The starting design is a 64-residue minibinder with two helices and two strands, and it sits with its first strand paired alongside a strand of its target, a protein phosphatase from Actinomycetes.

Target sequence: MLRREFDLVLSLYQREGHGPPPDIEHHFAEMPDGPLTAAQIADVERFAVLAAEAVRAGRLTLVRCHTGLNRSALVGAQALVELGLGVPAAIDRIRQRRSPRALHNRLFVQYLETGLPAARLLAGLDA

Starting binder: HKLSKEEEEKLDKRVREINPEKKPLILVGYDPDKGGYEVEVVPVNDNLTDEEAELIADFVRRQL

Modelled complex:
């Protein structure tokens, strides 16, 4: 169980007993470490905006996956884009400060390079 | 190696004393190959020191 030390928690999975205390702002959106639906890409966009706004406000913000680092890194990279970095710079910053396994999911890199709004529209065509 | 409540409060205080403009985005996920959680401290700008990043990472690990 997470303690009271975070201002915002964004969970990319849901599991009973996992999560911050009730007085900590918490949002969740489940998504796979693989191809995303349009709705799941929209959730990445939404979480990236929430994270960027929280960072601008000086709030300690946690983005967490159940397993692996690709989903949290996708949200994290897009949050940096929302804060004004270009996509290549955001990817580089994530890769410089994360394990060698961060953002190795090529599909998530393609989502960032295409732009999430465009990737969301393309994913909707396959539905 | 469990910290006392007093020791945890001191760590919490040190993390909160980090300038709000330096507060990073924190990414967490379980790494099954290493058998443990990976914590990444991603600076929003370039001014977060390695010492500050490690302090935040240690703090986060104790929450998991």
């Amino acid at each position: 169980m997470l303690r009271r030390e975070f201002d915002l928690v964004l969970s990319l999975y849901q599991r009973e007993g996992h999560g911050p205390p009730p007085d900590i702002e918490h949002h969740f959106a489940e998504m796979p470490d693989g191809p995303l639906t349009a709705a799941q890409i929209a959730d990445v966009e939404r979480f990236a905006v929430l994270a960027a706004e929280a960072v601008r406000a000086g709030r300690l913000t946690l983005v967490r996956c159940h397993t692996g680092l690709n989903r949290s890194a996708l949200v994290g990279a897009q949050a940096l884009v929302e804060l004004g970095l270009g996509v290549p710079a955001a990817i580089d910053r994530i890769r410089q400060r994360r394990s060698p396994r961060a953002l190795h999911n090529r599909l998530f890199v393609q989502y960032l390079e295409t732009g999430l709004p465009a990737a969301r529209l393309l994913a909707g065509l396959d539905a | 190696h469990k910290l006392s409540k007093e020791e945890e409060e001191k760590l919490d205080k040190r993390v909160r004393e980090i300038n709000p403009e330096k507060k990073p985005l924190i990414l967490v996920g379980y790494d099954p190959d290493k058998g443990g959680y990976e914590v990444e401290v991603v600076p929003v700008n370039d001014n977060l020191t390695d010492e500050e990043a490690e302090l935040i990472a240690d703090f986060v690990r104790r929450q998991l």

Every structure and outcome here is a computer prediction, and none has been confirmed by experiment.

The binder's I26, V28 and Y30 make backbone hydrogen bonds along the target from T61 to G68. Its second strand lies against the target's L69, L80 and I94, its D46 and D50 form salt bridges with the target's R93 and R97, and its second helix rests on the target's F6. Each variant is built on the best design so far, the incumbent, and compared with it.

We begin with K to H at position 23 and V to A at position 28. The binder's K23 leans on the target's G58, while V28 joins the strand pairing and covers the target's L62 and R64. In silico, the variant is about level with the incumbent, which stays. H23 hydrogen bonds to the G58 backbone, and A28 gives up the side-chain packing but keeps its backbone bonds. Perhaps the backbone matters most at 28, though the substitutions could also offset each other.

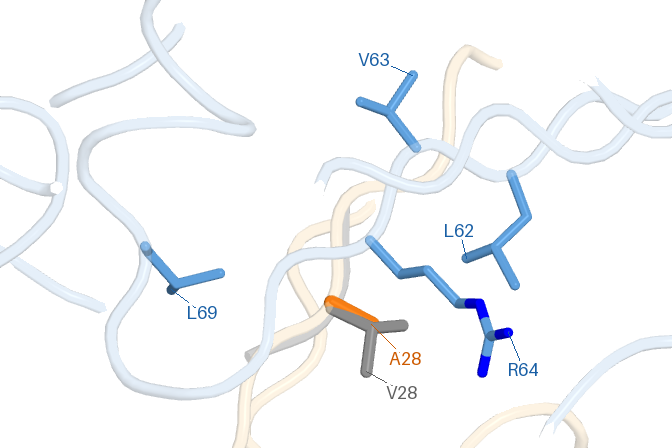
V to A at position 28 near the target's L62, V63 and R64, with the old side chain gray, the new one orange and target residues blue. Throughout, dashed lines are the polar contacts of just the one model drawn; the text follows the consensus of the predictions, so the two can differ.

Next comes V to A at position 60, where the binder's second helix meets the target's F6. This variant outperforms in silico and becomes the incumbent. A60 still touches F6, so the contacts offer no clear explanation. Alanine suits helices better than valine does, and its smaller size may let this one settle more comfortably.

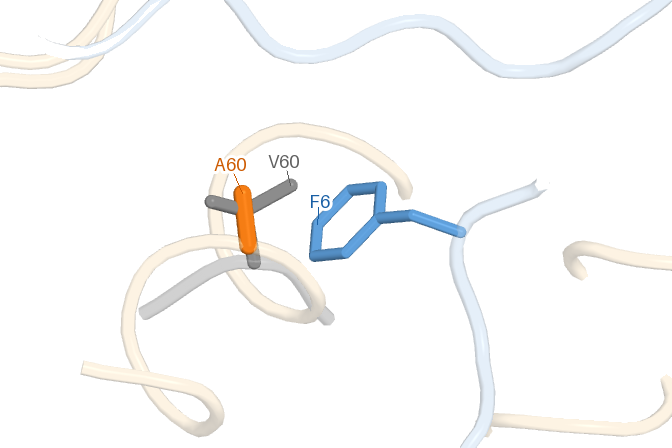
V to A at position 60, beside the target's F6.

Now take Y to R at position 30, P to V at position 32 and V to L at position 42. The binder's Y30 bonds through its backbone to the target's H66 and G68, P32 rests on T67, and V42 nestles among L80, R93 and I94. The combination underperforms badly in silico, with no reliable placement on the target. Losing an aromatic ring, loosening a loop or crowding a hydrophobic patch could each be responsible.

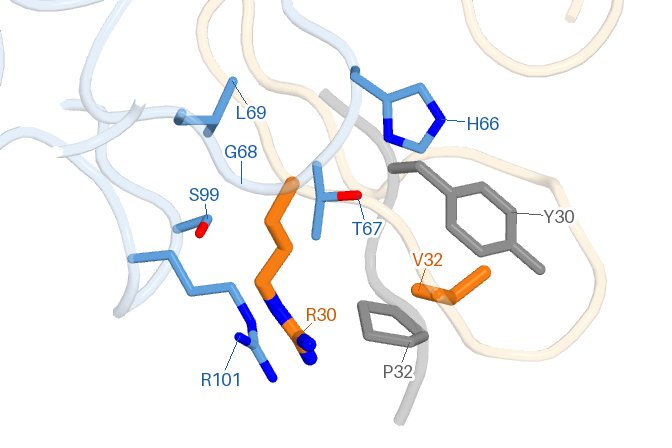
Y to R at position 30 and P to V at position 32, overlaid on the earlier pose near the target's H66, T67 and G68.

Another variant pairs Y to F at position 30 with E to P at position 38. Y30 has the backbone bonds just described, and E38, on the second strand, lies against the target's L69 and hydrogen bonds to S99. In silico it falls far below the incumbent and finds no dependable pose. Proline lacks a backbone NH and often disrupts strands, making it a plausible cause, but the lost tyrosine hydroxyl cannot be excluded.

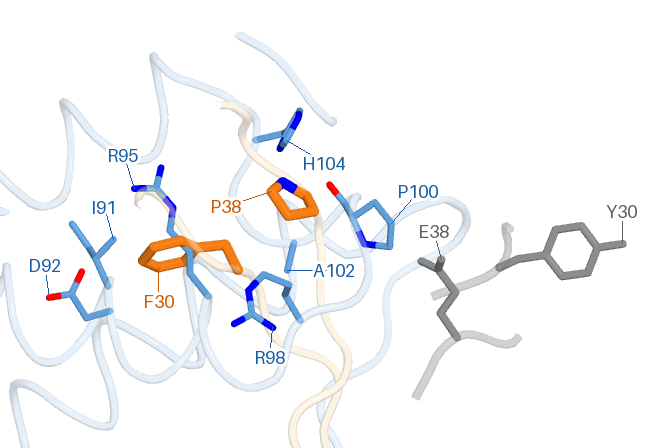
Y to F at position 30 and E to P at position 38, superimposed on the earlier pose, with the target's R95, R98 and H104 drawn.

Consider D to Y at position 12 with E to L at position 40. D12, in the first helix, has no stable contact in the incumbent, though it started near the target's similarly charged E5. E40 lies against the target's I94 and R97. The pair outperforms in silico, and both are carried forward. Y12 packs against E5, and L40 against R97 and S99, while the binder's V15 and K23 pick up the target's L60 and G58. Removing a charge near E5 may help, as may placing a hydrocarbon beside the arginine's long stem.

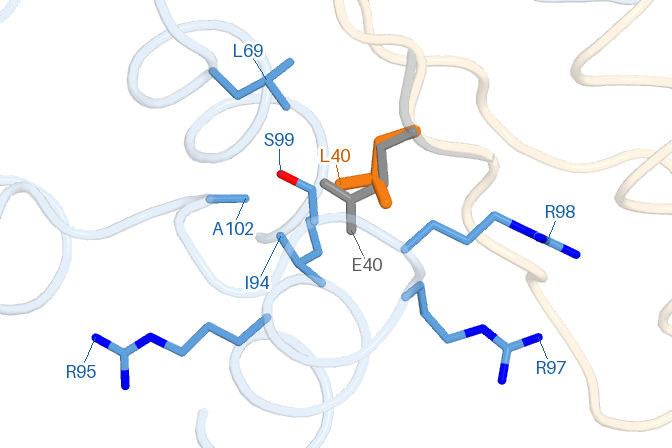
E to L at position 40, among the target's I94, R97 and S99.

Then comes E to I at position 38, replacing the glutamate that touches the target's L69 and bonds to S99. The variant underperforms by a wide margin in silico, and its pose is uncertain. Isoleucine is generally at home in strands, so the trouble may be the loss of a polar tip at this site.

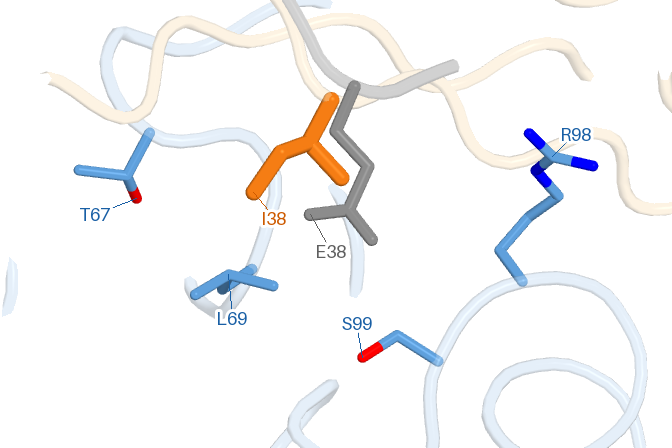
E to I at position 38, near the target's L69 and S99.

We turn to L to F at position 40 and E to I at position 54. L40 contacts the target's R97 and S99, and E54, in the second helix, forms a salt bridge with R98. In silico, the variant heavily underperforms the incumbent. F40 lies against R97 and R98, and I54 has no lasting partner. Farther away, the binder's R16 loses its bonds to the target's E5 and D7, and L27 loses S72. The bulky ring, the missing charge or both may have shifted the binder.

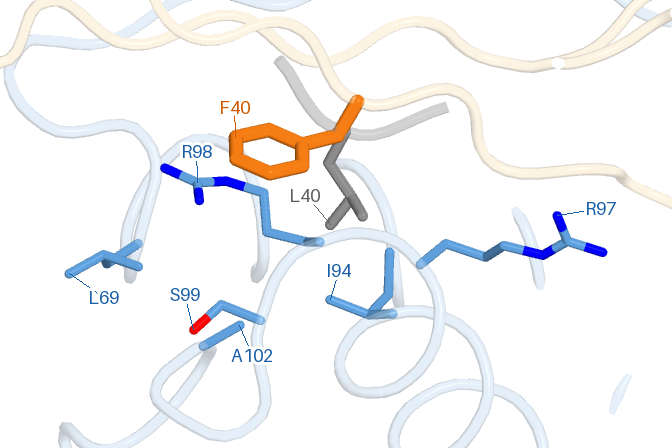
L to F at position 40, near the target's R97, R98 and S99.

The next substitutions are V to N at position 15 and L to I at position 27. The binder's V15 touches the target's L60, and L27 fits against V63, S72 and A73. Together they underperform severely in silico, leaving no trustworthy pose. Asparagine puts a polar group against a leucine, while isoleucine branches closer to the backbone and may fit poorly. Either could account for the loss.

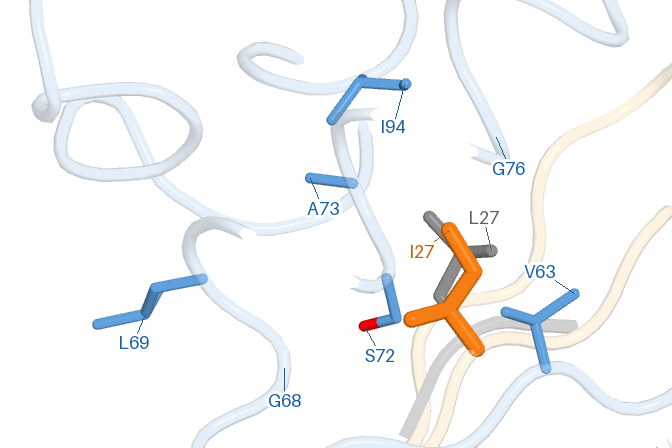
L to I at position 27, facing the target's V63, S72 and A73.

Back on the second strand, we have E to M at position 38, where glutamate still meets the target's L69 and S99. This variant underperforms greatly in silico and cannot be placed with confidence. Methionine is unbranched and flexible like glutamate, which suggests that polarity matters here more than shape.

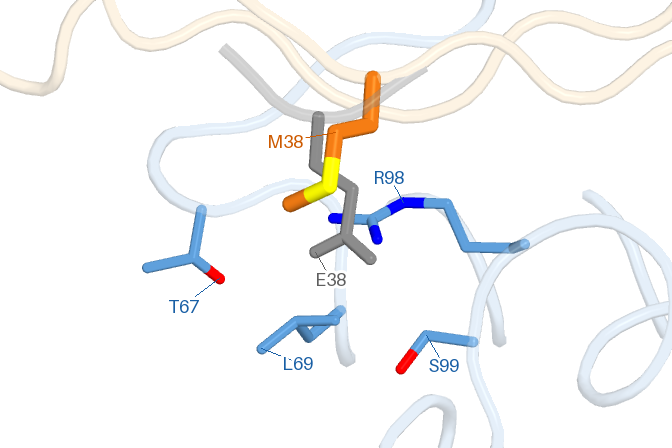
E to M at position 38, with the target's L69, R98 and S99.

Two residues along is L to M at position 40, where leucine rests on the target's R97 and S99. The two designs roughly tie in silico, so leucine stays. M40 keeps those partners and also reaches L69 and A102, and the binder's V28 gains a backbone hydrogen bond to the target's S72. Either aliphatic side chain seems adequate, and extra contacts need not improve a prediction.

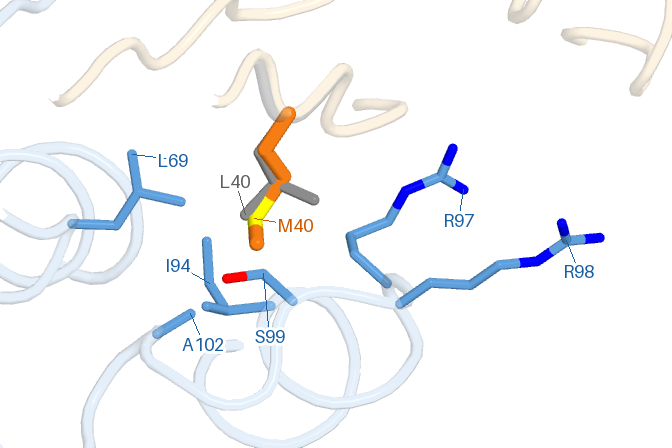
L to M at position 40, among the target's L69, R97, S99 and A102.

Now consider V to A at position 28 with G to A at position 29. V28 covers the target's L62 and pairs with V63 and C65, while G29 only grazes C65, H66, G68 and L69. The variant outperforms in silico and takes over as incumbent. A28 keeps the pairing and bonds through its backbone to S72, and A29 packs against G68 and L69. The binder's Y30 switches its backbone partners from H66 and G68 to C65 and T67. The binder's Y37 gains a hydrogen bond to the target's Y13, while I26 loses F6. The new methyl at 29 may fill a gap and reseat the strand, although that substitution is never tested alone.

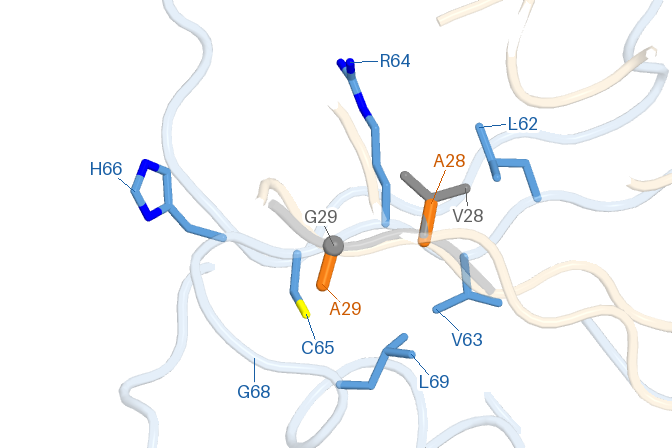
V to A at position 28 and G to A at position 29, alongside the target's L62 to H66, G68 and L69.

On the same strand come I to A at position 26 and Y to K at position 30. I26 pairs with the target's T61 and V63 and covers L62, and Y30 pairs with C65 and T67 and leans on H66. In silico this underperforms drastically, with no convincing pose. Both new residues can still make backbone bonds, so the larger original side chains probably help hold the strand in place.

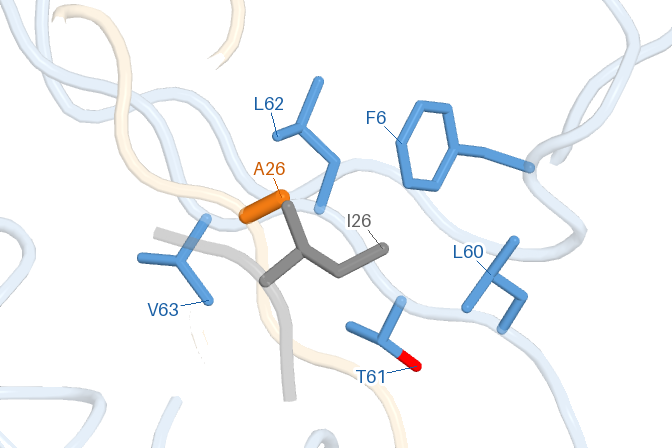
I to A at position 26, near the target's T61, L62 and V63.

Next is I to E at position 26 alone, changing the side chain over the target's L62. It underperforms sharply in silico, and the binder has no secure placement. Burying a carboxylate against leucine is costly, and glutamate also favors strands less than isoleucine does.

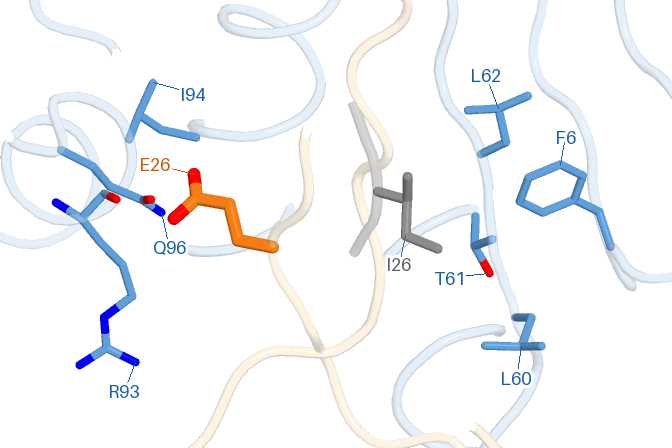
I to E at position 26, laid onto the earlier pose, with the target's F6, L60 and L62.

In the loop after that strand, we have P to Q at position 32, where proline now just brushes the target's T67. The result in silico is essentially unchanged, and proline is retained. Q32 rests on H66 instead, suggesting that this peripheral position has some latitude.

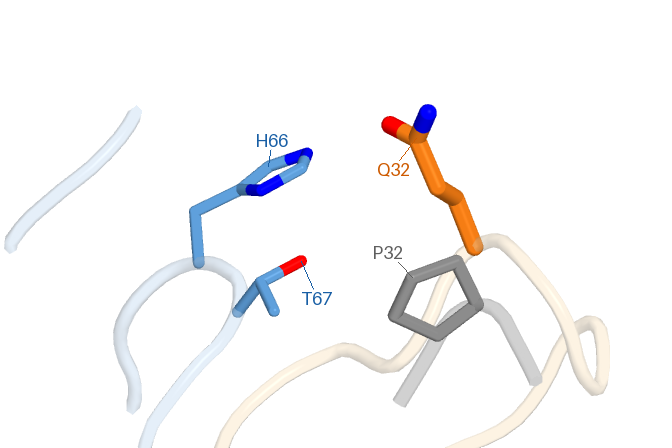
P to Q at position 32, beside the target's H66 and T67.

Another variant combines A to L at position 28 with E to R at position 38. A28 bonds through its backbone to the target's V63, C65 and S72, and E38 now touches only L69. It underperforms the incumbent in silico. L28 keeps the pairing and reaches R64 but loses S72, while R38 still contacts L69. The binder's A29 loses G68, and Y30 loses its backbone bonds to C65 and T67. Leucine may be prying the strand away, although the charge reversal could contribute. A pose survives with arginine at 38, which fits a preference for polar residues there.

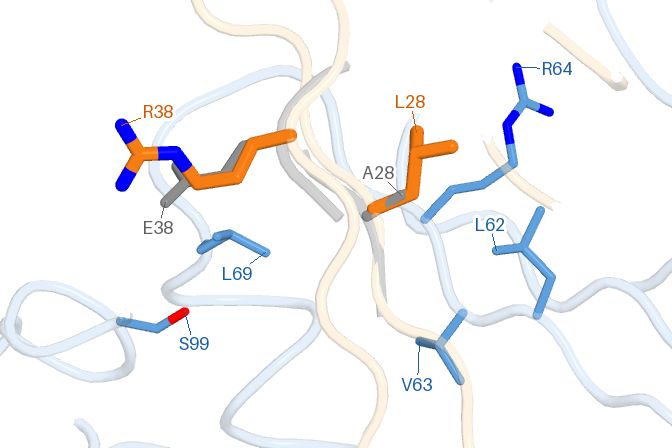
A to L at position 28 and E to R at position 38, with the target's V63, R64 and L69.

We return to the second helix for A to G at position 60, where alanine by now makes only glancing contact with the target's F6. In silico, glycine underperforms. It too scarcely touches F6, and the binder's I26 regains contact with that ring. These contacts do not explain the loss, but helix stability could, since alanine favors helices more than either glycine or valine.

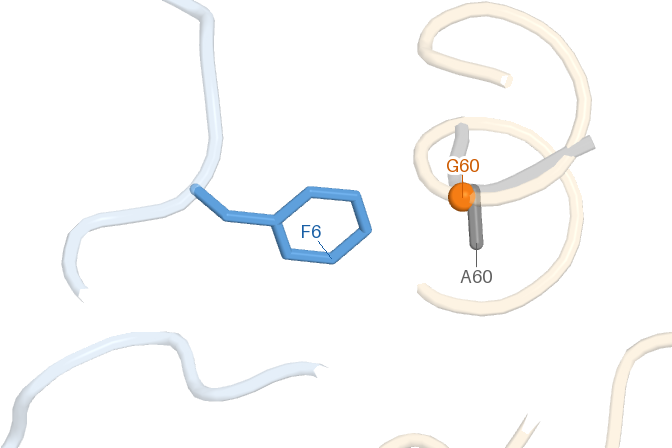
A to G at position 60, next to the target's F6.

Now take R to K at position 16, P to G at position 24 and I to M at position 26. The binder's R16 forms salt bridges with the target's E5 and D7, bonds to the E5 backbone and touches L60. P24 skims V55, and I26 pairs with T61 and V63 while covering L62. The variant underperforms by a long way in silico, yielding no credible pose. Lysine offers fewer hydrogen-bonding options, and glycine and methionine add flexibility, but their effects cannot be separated.

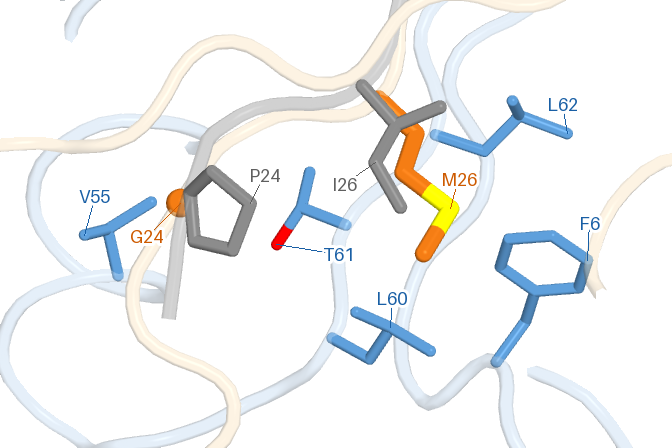
I to M at position 26 and P to G at position 24, near the target's V55, L60 and L62.

Then we have P to F at position 24, replacing the proline that lightly touches the target's V55. Phenylalanine outperforms in silico and joins the incumbent. Its ring packs against the target's L60, the binder's K23 moves from L60 to V55 and R56, and L25 gains V63. Covering the hydrophobic L60 probably helps, even though the binder's V44 loses V55 and E54 loses its salt bridge to R98.

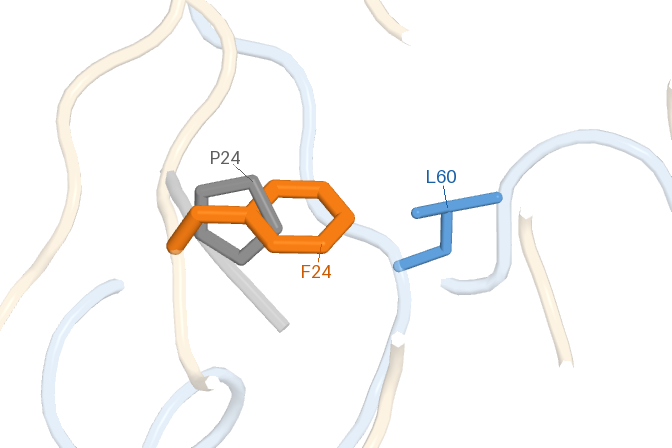
P to F at position 24, beside the target's L60.

Consider E to M at position 8, K to R at position 13 and F to W at position 59. The binder's E8 and K13, in the first helix, have no persistent target contacts, while F59 lies against the target's E5 and L60. The variant outperforms in silico, and all three are kept. M8 and R13 still have no steady partners, but W59 adds F6 to E5 and L60. The larger ring is a plausible source of the gain, though the other substitutions may act through the binder's own fold.

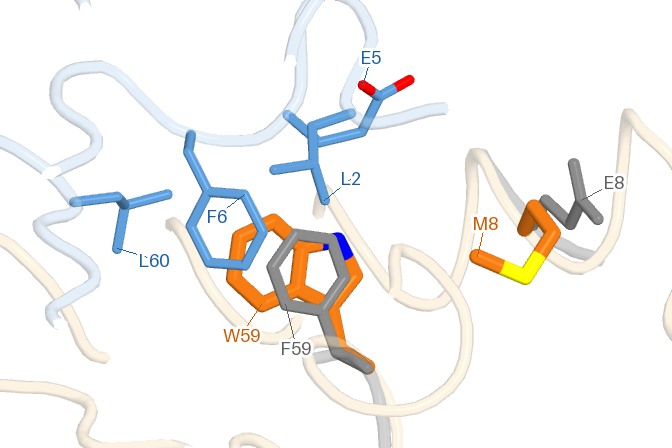
F to W at position 59 and E to M at position 8, with the target's L2, E5, F6 and L60.

That variant is the best overall. It outperforms the starting design by a large margin in silico and has a confidently predicted interface, carrying M8, Y12, R13, F24, A28, A29, L40, W59 and A60.

Final binder: HKLSKEEMEKLYRRVREINPEKKFLILAAYDPDKGGYEVLVVPVNDNLTDEEAELIADWARRQL

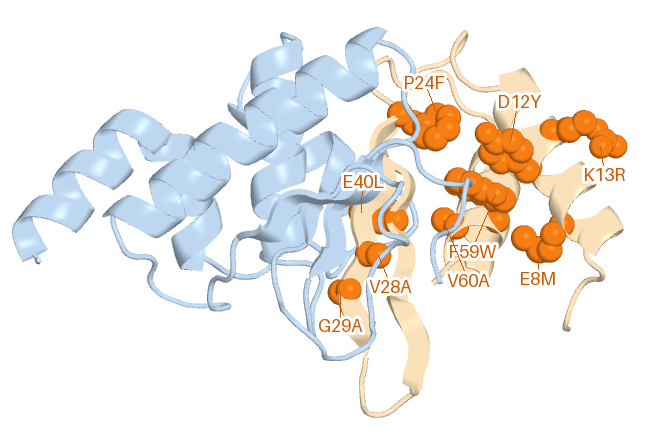
The whole final complex, with the target pale blue, the binder pale orange and side chains that differ from the start as orange spheres.

So what does this target want? The predictions favor a binder strand paired along the target from T61 to T67, with isoleucine at 26 over L62, leucine at 27 against V63, S72 and A73, alanines at 28 and 29, and tyrosine at 30 beside H66. They favor covering the target's L60 and F6 with aromatic residues at binder positions 24 and 59, with alanine at 60. On the second strand, the favored pattern is glutamate at 38, leucine or methionine at 40, and valine at 42 against the target's L80 and I94. Around the edge, the best model has the binder's Y12 against the target's E5, and salt bridges from the binder's R16, D50 and E54 to the target's D7, R97 and R98.

The predictions argue most directly against a negative charge at binder position 26, isoleucine or methionine at 38, and glycine at 60. Replacing Y30, or putting leucine at 28 or phenylalanine at 40, also calls for caution, although those substitutions underperform only in combinations and are never tested alone.